Side-chain swaps in a nanobody against a GIY-YIG nuclease family protein

The target is a GIY-YIG nuclease family protein from Ruoffia, possibly just one domain of it: MDKKSRKQLINEYKNRKPEMGIISIKNNSTKERFLDISKSIQADLNSHRFKLKANWHPNHRIQVIWNEHSEADFEFSVIKELEYEDSTVDYTEKLEAILMECLEADHYASRLNKE

The starting nanobody, numbered sequentially along its chain, is: QVQLQESGGGLVQAGGSLRLSCKASGIILSEAGVTWYRQAPGKERELVALITPDGTTKTVDSVKGRFTISRDNVQNTVYLEMNNLKPEDTAVYYCNAFRRGSDYDYWGQGTQVTVSS

Co-folded model of the target and the binder:
């Protein structure tokens, strides 16, 4: 059994790289897709679901369709991942560029967060 | 001029309790969604608890039963009551306020919570 040393485990923890990319919340009935950049994909998707279930999401449109449709009609996903090496670099501009490409490619897509 | 000011952080032993306050000016917290986030060193900021204008509260599973969010409408203040604190609760805690349909949310500066073992 190949066990990691204590130093290896500490280094892996310190070097953890959150997944970054473009998150998507889509309603399959209306075809509406809400997109945002994310520097921590799972944390942001969890936060959005949490706010929608609390009936207090900052995006008015997504909250309206959340309330009018079954939760099963929504798809929470990642549509693009950003590959990166250095977790200390600010990737906001790269992520925004990818988001703009995604918005241009889908007529039903809109920004989840307005900047 | 919206301002959110967190207070009540500090050093506490594991198993102890703290109550954080988020006092607001320039925004009426009873008309906003108010969220507590926390960020530990080297980690992402994560949502901890939310209170809505109608008083609905929610907490994430990792703190459920230990943390309670509440609001005092007279003081225009939201609280996070933290009980049975653990070393993994060590973080800077931030208050965030947002109104439905708003283009903008507001953040406080944060208050440090340190839980020693």
């Amino acid at each position: 059994m190949d066990k990691k040393s204590r130093k290896q485990l500490i280094n892996e923890y310190k070097n953890r790289k959150p997944e970054m990319g473009i998150i998507s919340i889509k309603n399959n009935s209306t075809k509406e897709r809400f997109l945002d950049i994310s520097k921590s994909i799972q944390a942001d998707l969890n936060s959005h679901r949490f706010k929608l279930k609390a009936n207090w999401h900052p995006n008015h449109r997504i909250q309206v369709i959340w309330n009018e449709h079954s939760e099963a009609d929504f798809e929470f996903s990642v549509i693009k991942e950003l590959e990166y090496e250095d977790s200390t670099v600010d990737y906001t501009e790269k992520l925004e560029a990818i988001l703009m490409e995604c918005l241009e490619a889908d007529h039903y897509a809109s920004r989840l967060n307005k900047e | 001029q919206v301002q959110l000011q967190e207070s009540g952080g500090g050093l506490v032993q594991a198993g102890g309790s703290l109550r954080l306050s988020c006092k607001a000016s320039g925004i009426i917290l009873s008309e906003a969604g108010v969220t507590w986030y926390r960020q530990a060193p080297g980690k992402e900021r994560e949502l901890v608890a939310l209170i809505t204008p109608d008083g609905t509260t929610k907490t994430v599973d990792s703190v459920k039963g230990r943390f309670t969010i509440s609001r005092d409408n007279v003081q225009n203040t939201v609280y996070l009551e933290m009980n049975n604190l653990k070393p993994e609760d060590t973080a800077v805690y931030y208050c965030n306020a947002f109104r439905r349909g708003s283009d903008y949310d507001y953040w406080g500066q944060g208050t440090q919570v340190t839980v020693s073992s």

Every structure here, and every gain, loss or tie, is computed rather than measured.

The first variant combines Ala32→Arg and Gly33→Leu in CDR1 with Arg100→Trp in CDR3. Ala32 and Gly33 only graze the target's Trp56, while Arg100 lies against it and hydrogen-bonds to the target's Asn55. The variant ranks far worse and is dropped. No reliable binding pose emerges. All three side chains grow, so crowding around Trp56 is plausible, but the blame can't be divided.

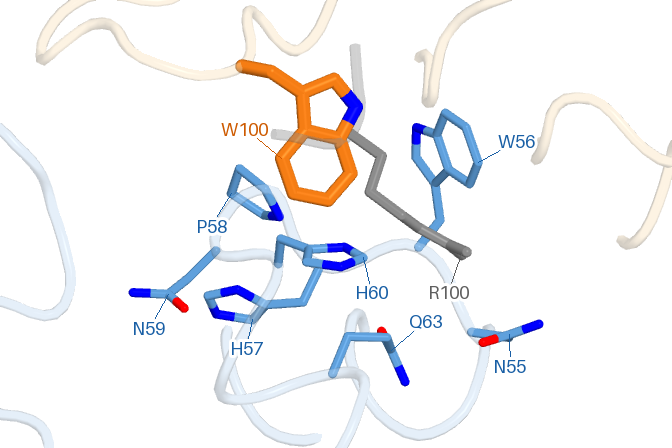
Arg100→Trp overlaid on the earlier pose near the target's Asn55 and Trp56, with the old side chain gray, the new one orange and the target blue. In every panel, a dashed line is a polar contact in that particular model; a bond that most other predictions lack is treated as absent in the text.

Asp103→Ser changes a CDR3 residue that brushes the target's Lys114. The modelled interaction gets much stronger, making this the best design so far. Serine settles against Lys114. Losing an acid beside a lysine might seem costly, but the target's Glu115 is next door, and a small, neutral side chain may fit there with less repulsion.

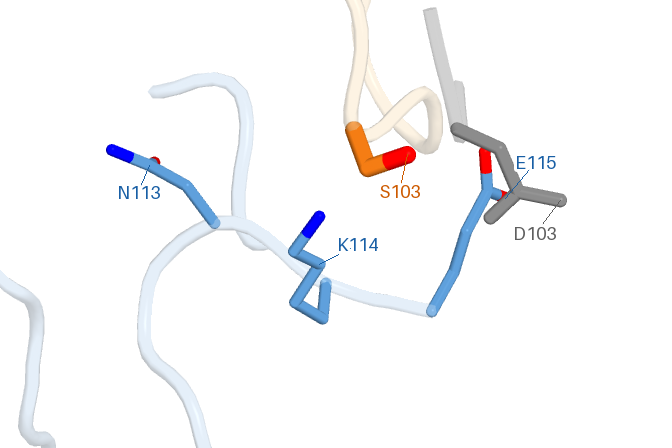
Asp103→Ser beside the target's Asn113, Lys114 and Glu115.

With Ser103 in place, Arg99→Phe replaces a CDR3 residue in faint contact with the target's Trp56 and Pro58. This ranks better and is kept. The contacts don't explain why: phenylalanine is just as peripheral, and the nanobody's Arg100 loses both its hold on Pro58 and a hydrogen bond to the target's His57 backbone.

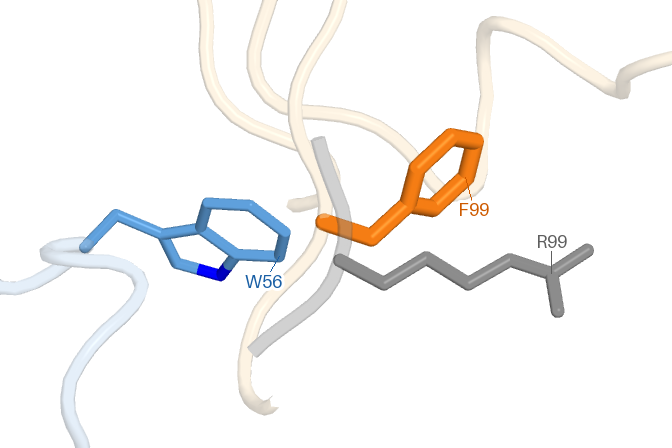
Arg99→Phe near the target's Trp56.

In CDR2, Thr57→Ile alters a residue with no lasting target contact. The ranking hardly moves, so threonine stays. Isoleucine doesn't engage the target either, although the nanobody's Leu50 and Thr56 now reach the target's Ala54.

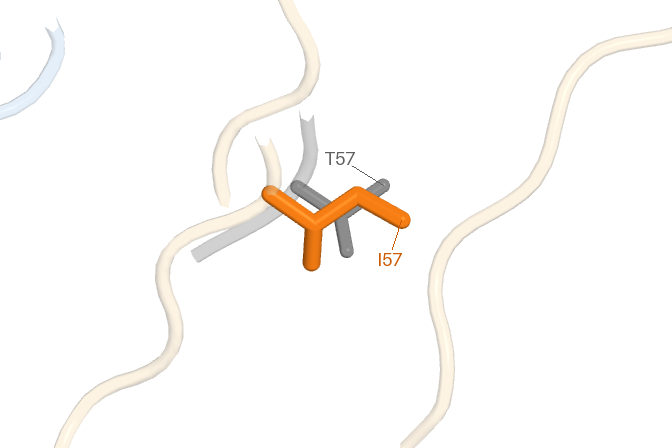
Thr57→Ile, with no target residue close enough to draw.

Arg100→Trp is tried by itself. In the best design so far, this arginine hydrogen-bonds to the backbone of the target's Asn55 and rests on Trp56. The modelled interaction becomes far weaker, and the swap is discarded. The nanobody has no dependable pose. Arginine can lie along an aromatic ring while donating a hydrogen bond, a double role that rigid tryptophan probably cannot fill here.

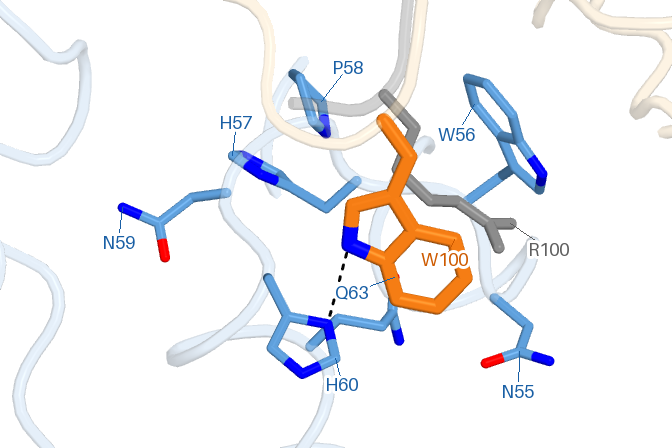
Arg100→Trp beside the target's Asn55, Trp56, His57 and Pro58.

Pro53→Leu changes a CDR2 residue that also sits against the target's Trp56. It ranks far worse, so proline remains. The prediction settles on no clear pose. Both residues are nonpolar, which suggests that proline's compact ring, or its restraint on the loop, is what matters.

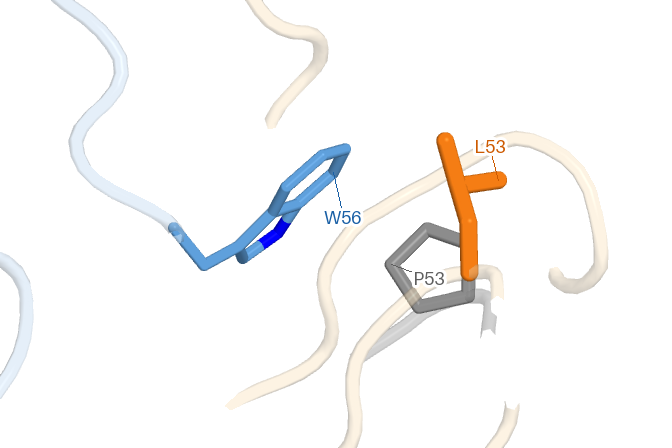
Pro53→Leu next to the target's Trp56.

Over in CDR1, Glu31→Ile replaces a residue that skims the target's Trp56. The modelled interaction is essentially unchanged, and the swap is set aside. Isoleucine makes the same glancing contact, probably too little for either charge or hydrophobicity to count.

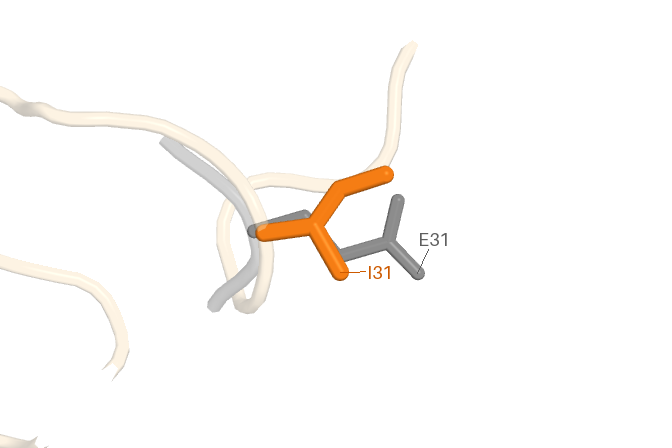
Glu31→Ile, with no target residue within drawing range.

The next variant makes Thr59→Arg in CDR2, plus Phe98→Val and Phe99→Val in CDR3. Thr59 grazes the target's Phe50. Phe98 nestles against the target's Lys51, Trp56 and Pro58, while Phe99 only brushes the last two. Together the swaps rank far worse, and none is kept. Arg59 stays marginal, Val98 loses Lys51 and scarcely reaches Trp56 and Pro58, and Val99 loses touch. The nanobody's Tyr37 gains a hydrogen bond to Lys51, but its Ser103 leaves the target's Asn113. Lost aromatic packing at 98 is a likely cause, though it isn't isolated.

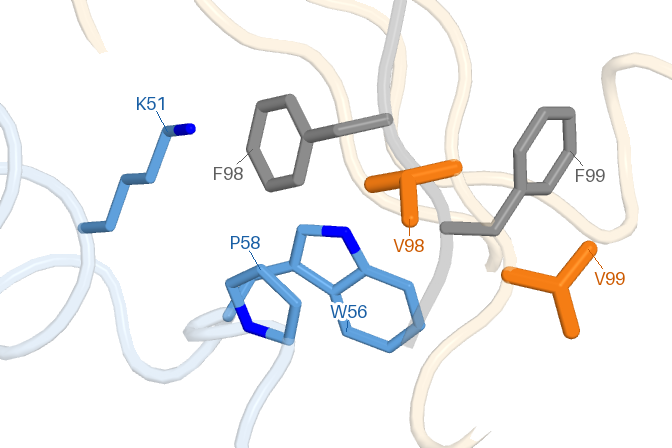
Phe98→Val and Phe99→Val with the target's Lys51, Trp56 and Pro58.

Gly33→Ser, Phe98→Tyr and Arg100→Tyr come as a set. All three original residues meet the target's Trp56, Gly33 only faintly; Phe98 also touches Lys51 and Pro58, and Arg100 bonds to the Asn55 backbone. The modelled interaction weakens sharply, and the set is rejected. No convincing pose remains. Another aromatic at 100 echoes the tryptophan result, but the other swaps could contribute.

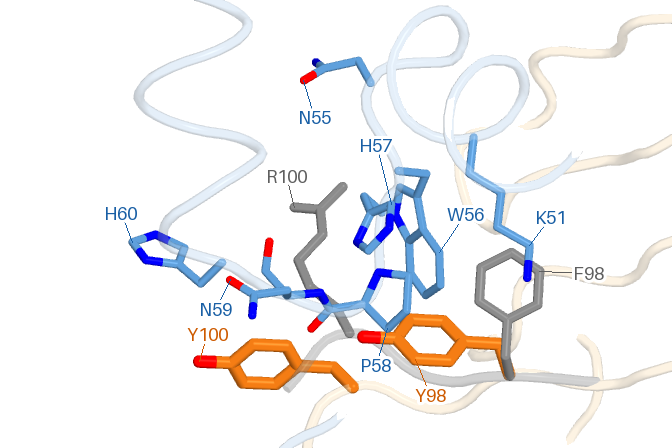
Arg100→Tyr and Phe98→Tyr overlaid on the earlier pose, near the target's Lys51, Asn55, Trp56 and Pro58.

Asp54→Val removes a CDR2 charge that has no persistent partner on the target. It ranks about level and is not adopted. Valine finds no partner either, which may explain the indifference. Elsewhere, the nanobody's Glu44 loses a hydrogen bond to the target's Ala43 backbone.

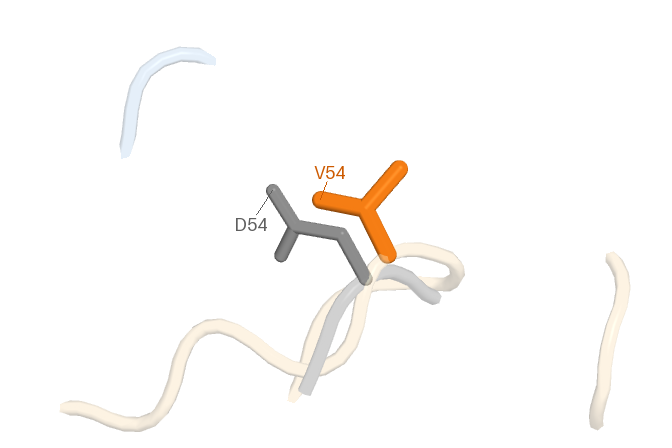
Asp54→Val, with no target residue near enough to show.

Phe99→Tyr adds a hydroxyl to the ring that skirts the target's Trp56 and Pro58. The result is a tie, so phenylalanine stays. Tyrosine grazes only Pro58, and the same Glu44 hydrogen bond disappears. Position 99 seems to have room for either ring.

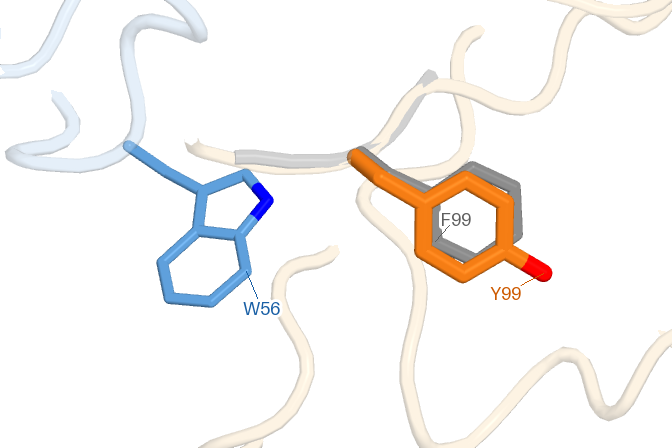
Phe99→Tyr near the target's Trp56.

Glu31→Ile and Thr57→Ile return, joined by Lys58→Leu in CDR2. Glu31 brushes the target's Trp56, Thr57 has no regular contact, and Lys58 lies across the target's Phe50 and Ala54. The modelled interaction gets stronger, and all three swaps enter the best design so far.

The isoleucines stay peripheral, while Leu58 covers Phe50, Ala54 and now the target's Lys53. The nanobody's Leu50 also picks up Lys51, and its Thr56 reaches Ala54. Leucine plausibly suits this nonpolar patch and avoids placing a positive charge beside Lys53. Each isoleucine was neutral alone, which points toward Leu58, but without a separate test the gain belongs to the combination.

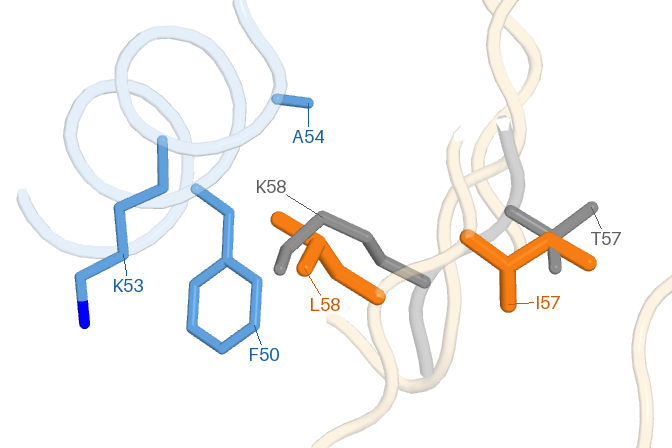
Lys58→Leu and Thr57→Ile with the target's Phe50, Lys53 and Ala54.

Leu50→Arg changes the CDR2 residue that presses against the target's Phe50 and Lys51. The variant ranks far worse and goes no further. Its pose cannot be predicted with confidence. Arginine likely spoils a snug nonpolar fit, and it brings a like charge toward Lys51.

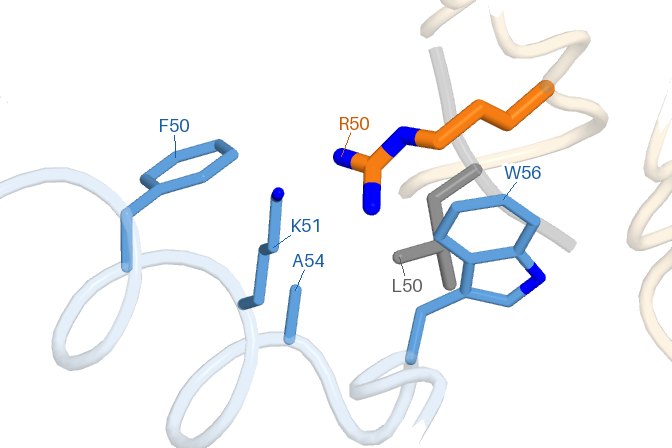
Leu50→Arg among the target's Phe50, Lys51, Ala54 and Trp56.

Another variant joins Pro53→Met, Phe98→His and Gly101→Asn. Pro53 and Phe98 both contact the target's Trp56, with Phe98 also on Lys51 and Pro58, and Gly101 forms a backbone-to-backbone hydrogen bond with Pro58. The modelled interaction is much weaker, so all three are dropped. There is no trustworthy pose to inspect. Replacing Pro53 was already costly alone, but a more polar ring at 98 or a less flexible backbone at 101 could also hurt.

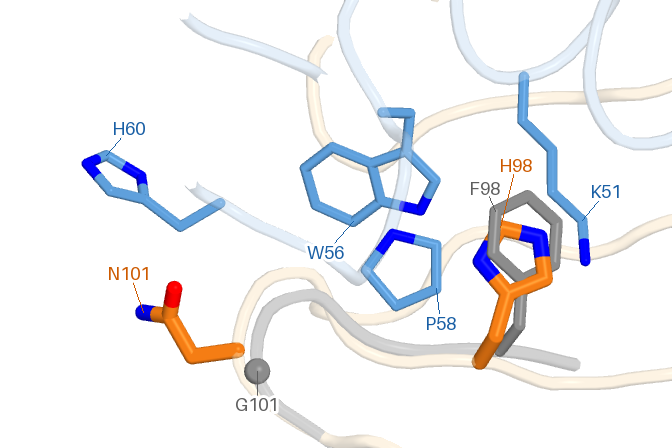
Phe98→His and Gly101→Asn near the target's Lys51, Trp56, Pro58 and His60.

Asp105→Glu lengthens a CDR3 acid that makes no consistent target contact. The ranking holds steady, and aspartate is retained. Glutamate does form a salt bridge with the target's Lys51, but such pairs often gain little over the same charges interacting with water, which may be the case here.

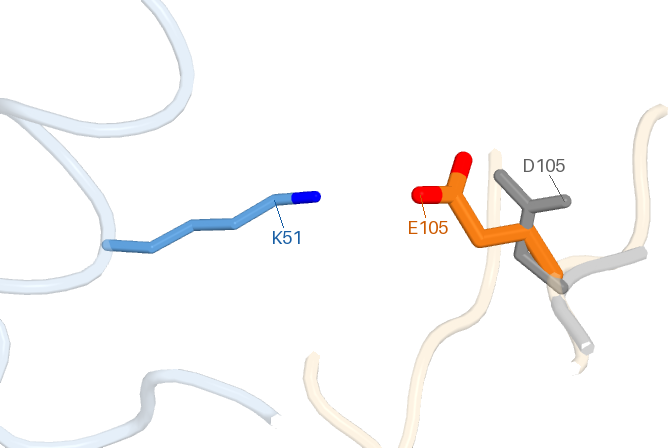
Asp105→Glu with the target's Lys51.

Leu50→Thr puts a smaller, polar residue where leucine meets the target's Phe50 and Lys51. This ranks far worse, and leucine stays. Threonine keeps no stable contact with the target. Taken with the arginine result, this suggests that position 50 needs both leucine's reach and its nonpolar character.

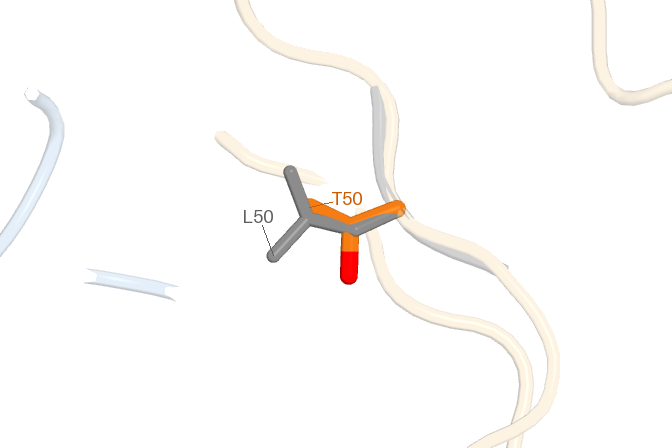
Leu50→Thr with the old nanobody overlaid on the new pose and no target residue close enough to draw.

The best design overall carries Glu31→Ile, Thr57→Ile, Lys58→Leu, Arg99→Phe and Asp103→Ser. It ranks far better than the start, and its predicted interface is moderately confident. Its sequence is: QVQLQESGGGLVQAGGSLRLSCKASGIILSIAGVTWYRQAPGKERELVALITPDGTILTVDSVKGRFTISRDNVQNTVYLEMNNLKPEDTAVYYCNAFFRGSSYDYWGQGTQVTVSS

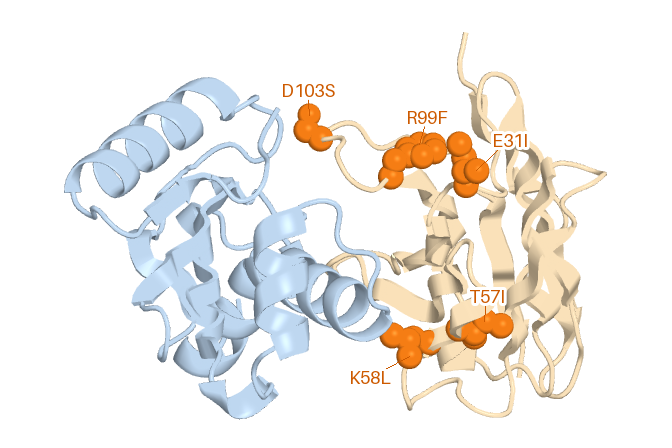
The final complex, with the target pale blue, the nanobody pale orange and the changed side chains as orange spheres.

The predictions favor a binder that covers the target's helical Phe50 and the nearby loop residue Trp56. Around Phe50, they favor nonpolar side chains: leucine at nanobody position 50 and probably at 58, alongside the untested framework residues Leu47 and Val60. Around Trp56, they favor keeping Pro53 and Arg100, with its hydrogen bond to the target's Asn55 backbone. Phe98 and Gly101, which meet the target's Pro58, also look worth keeping, though they were only changed in combinations.

At the edges, the predictions prefer serine to aspartate at nanobody position 103, whose backbone ends up hydrogen-bonded to the target's Glu115, and an aromatic ring to arginine at 99. The single swaps at 31, 54, 57 and 105 make little difference, even with a new salt bridge. The changes to avoid are a charged or short polar residue at 50, a bulky aromatic at 100, and a longer side chain in place of Pro53.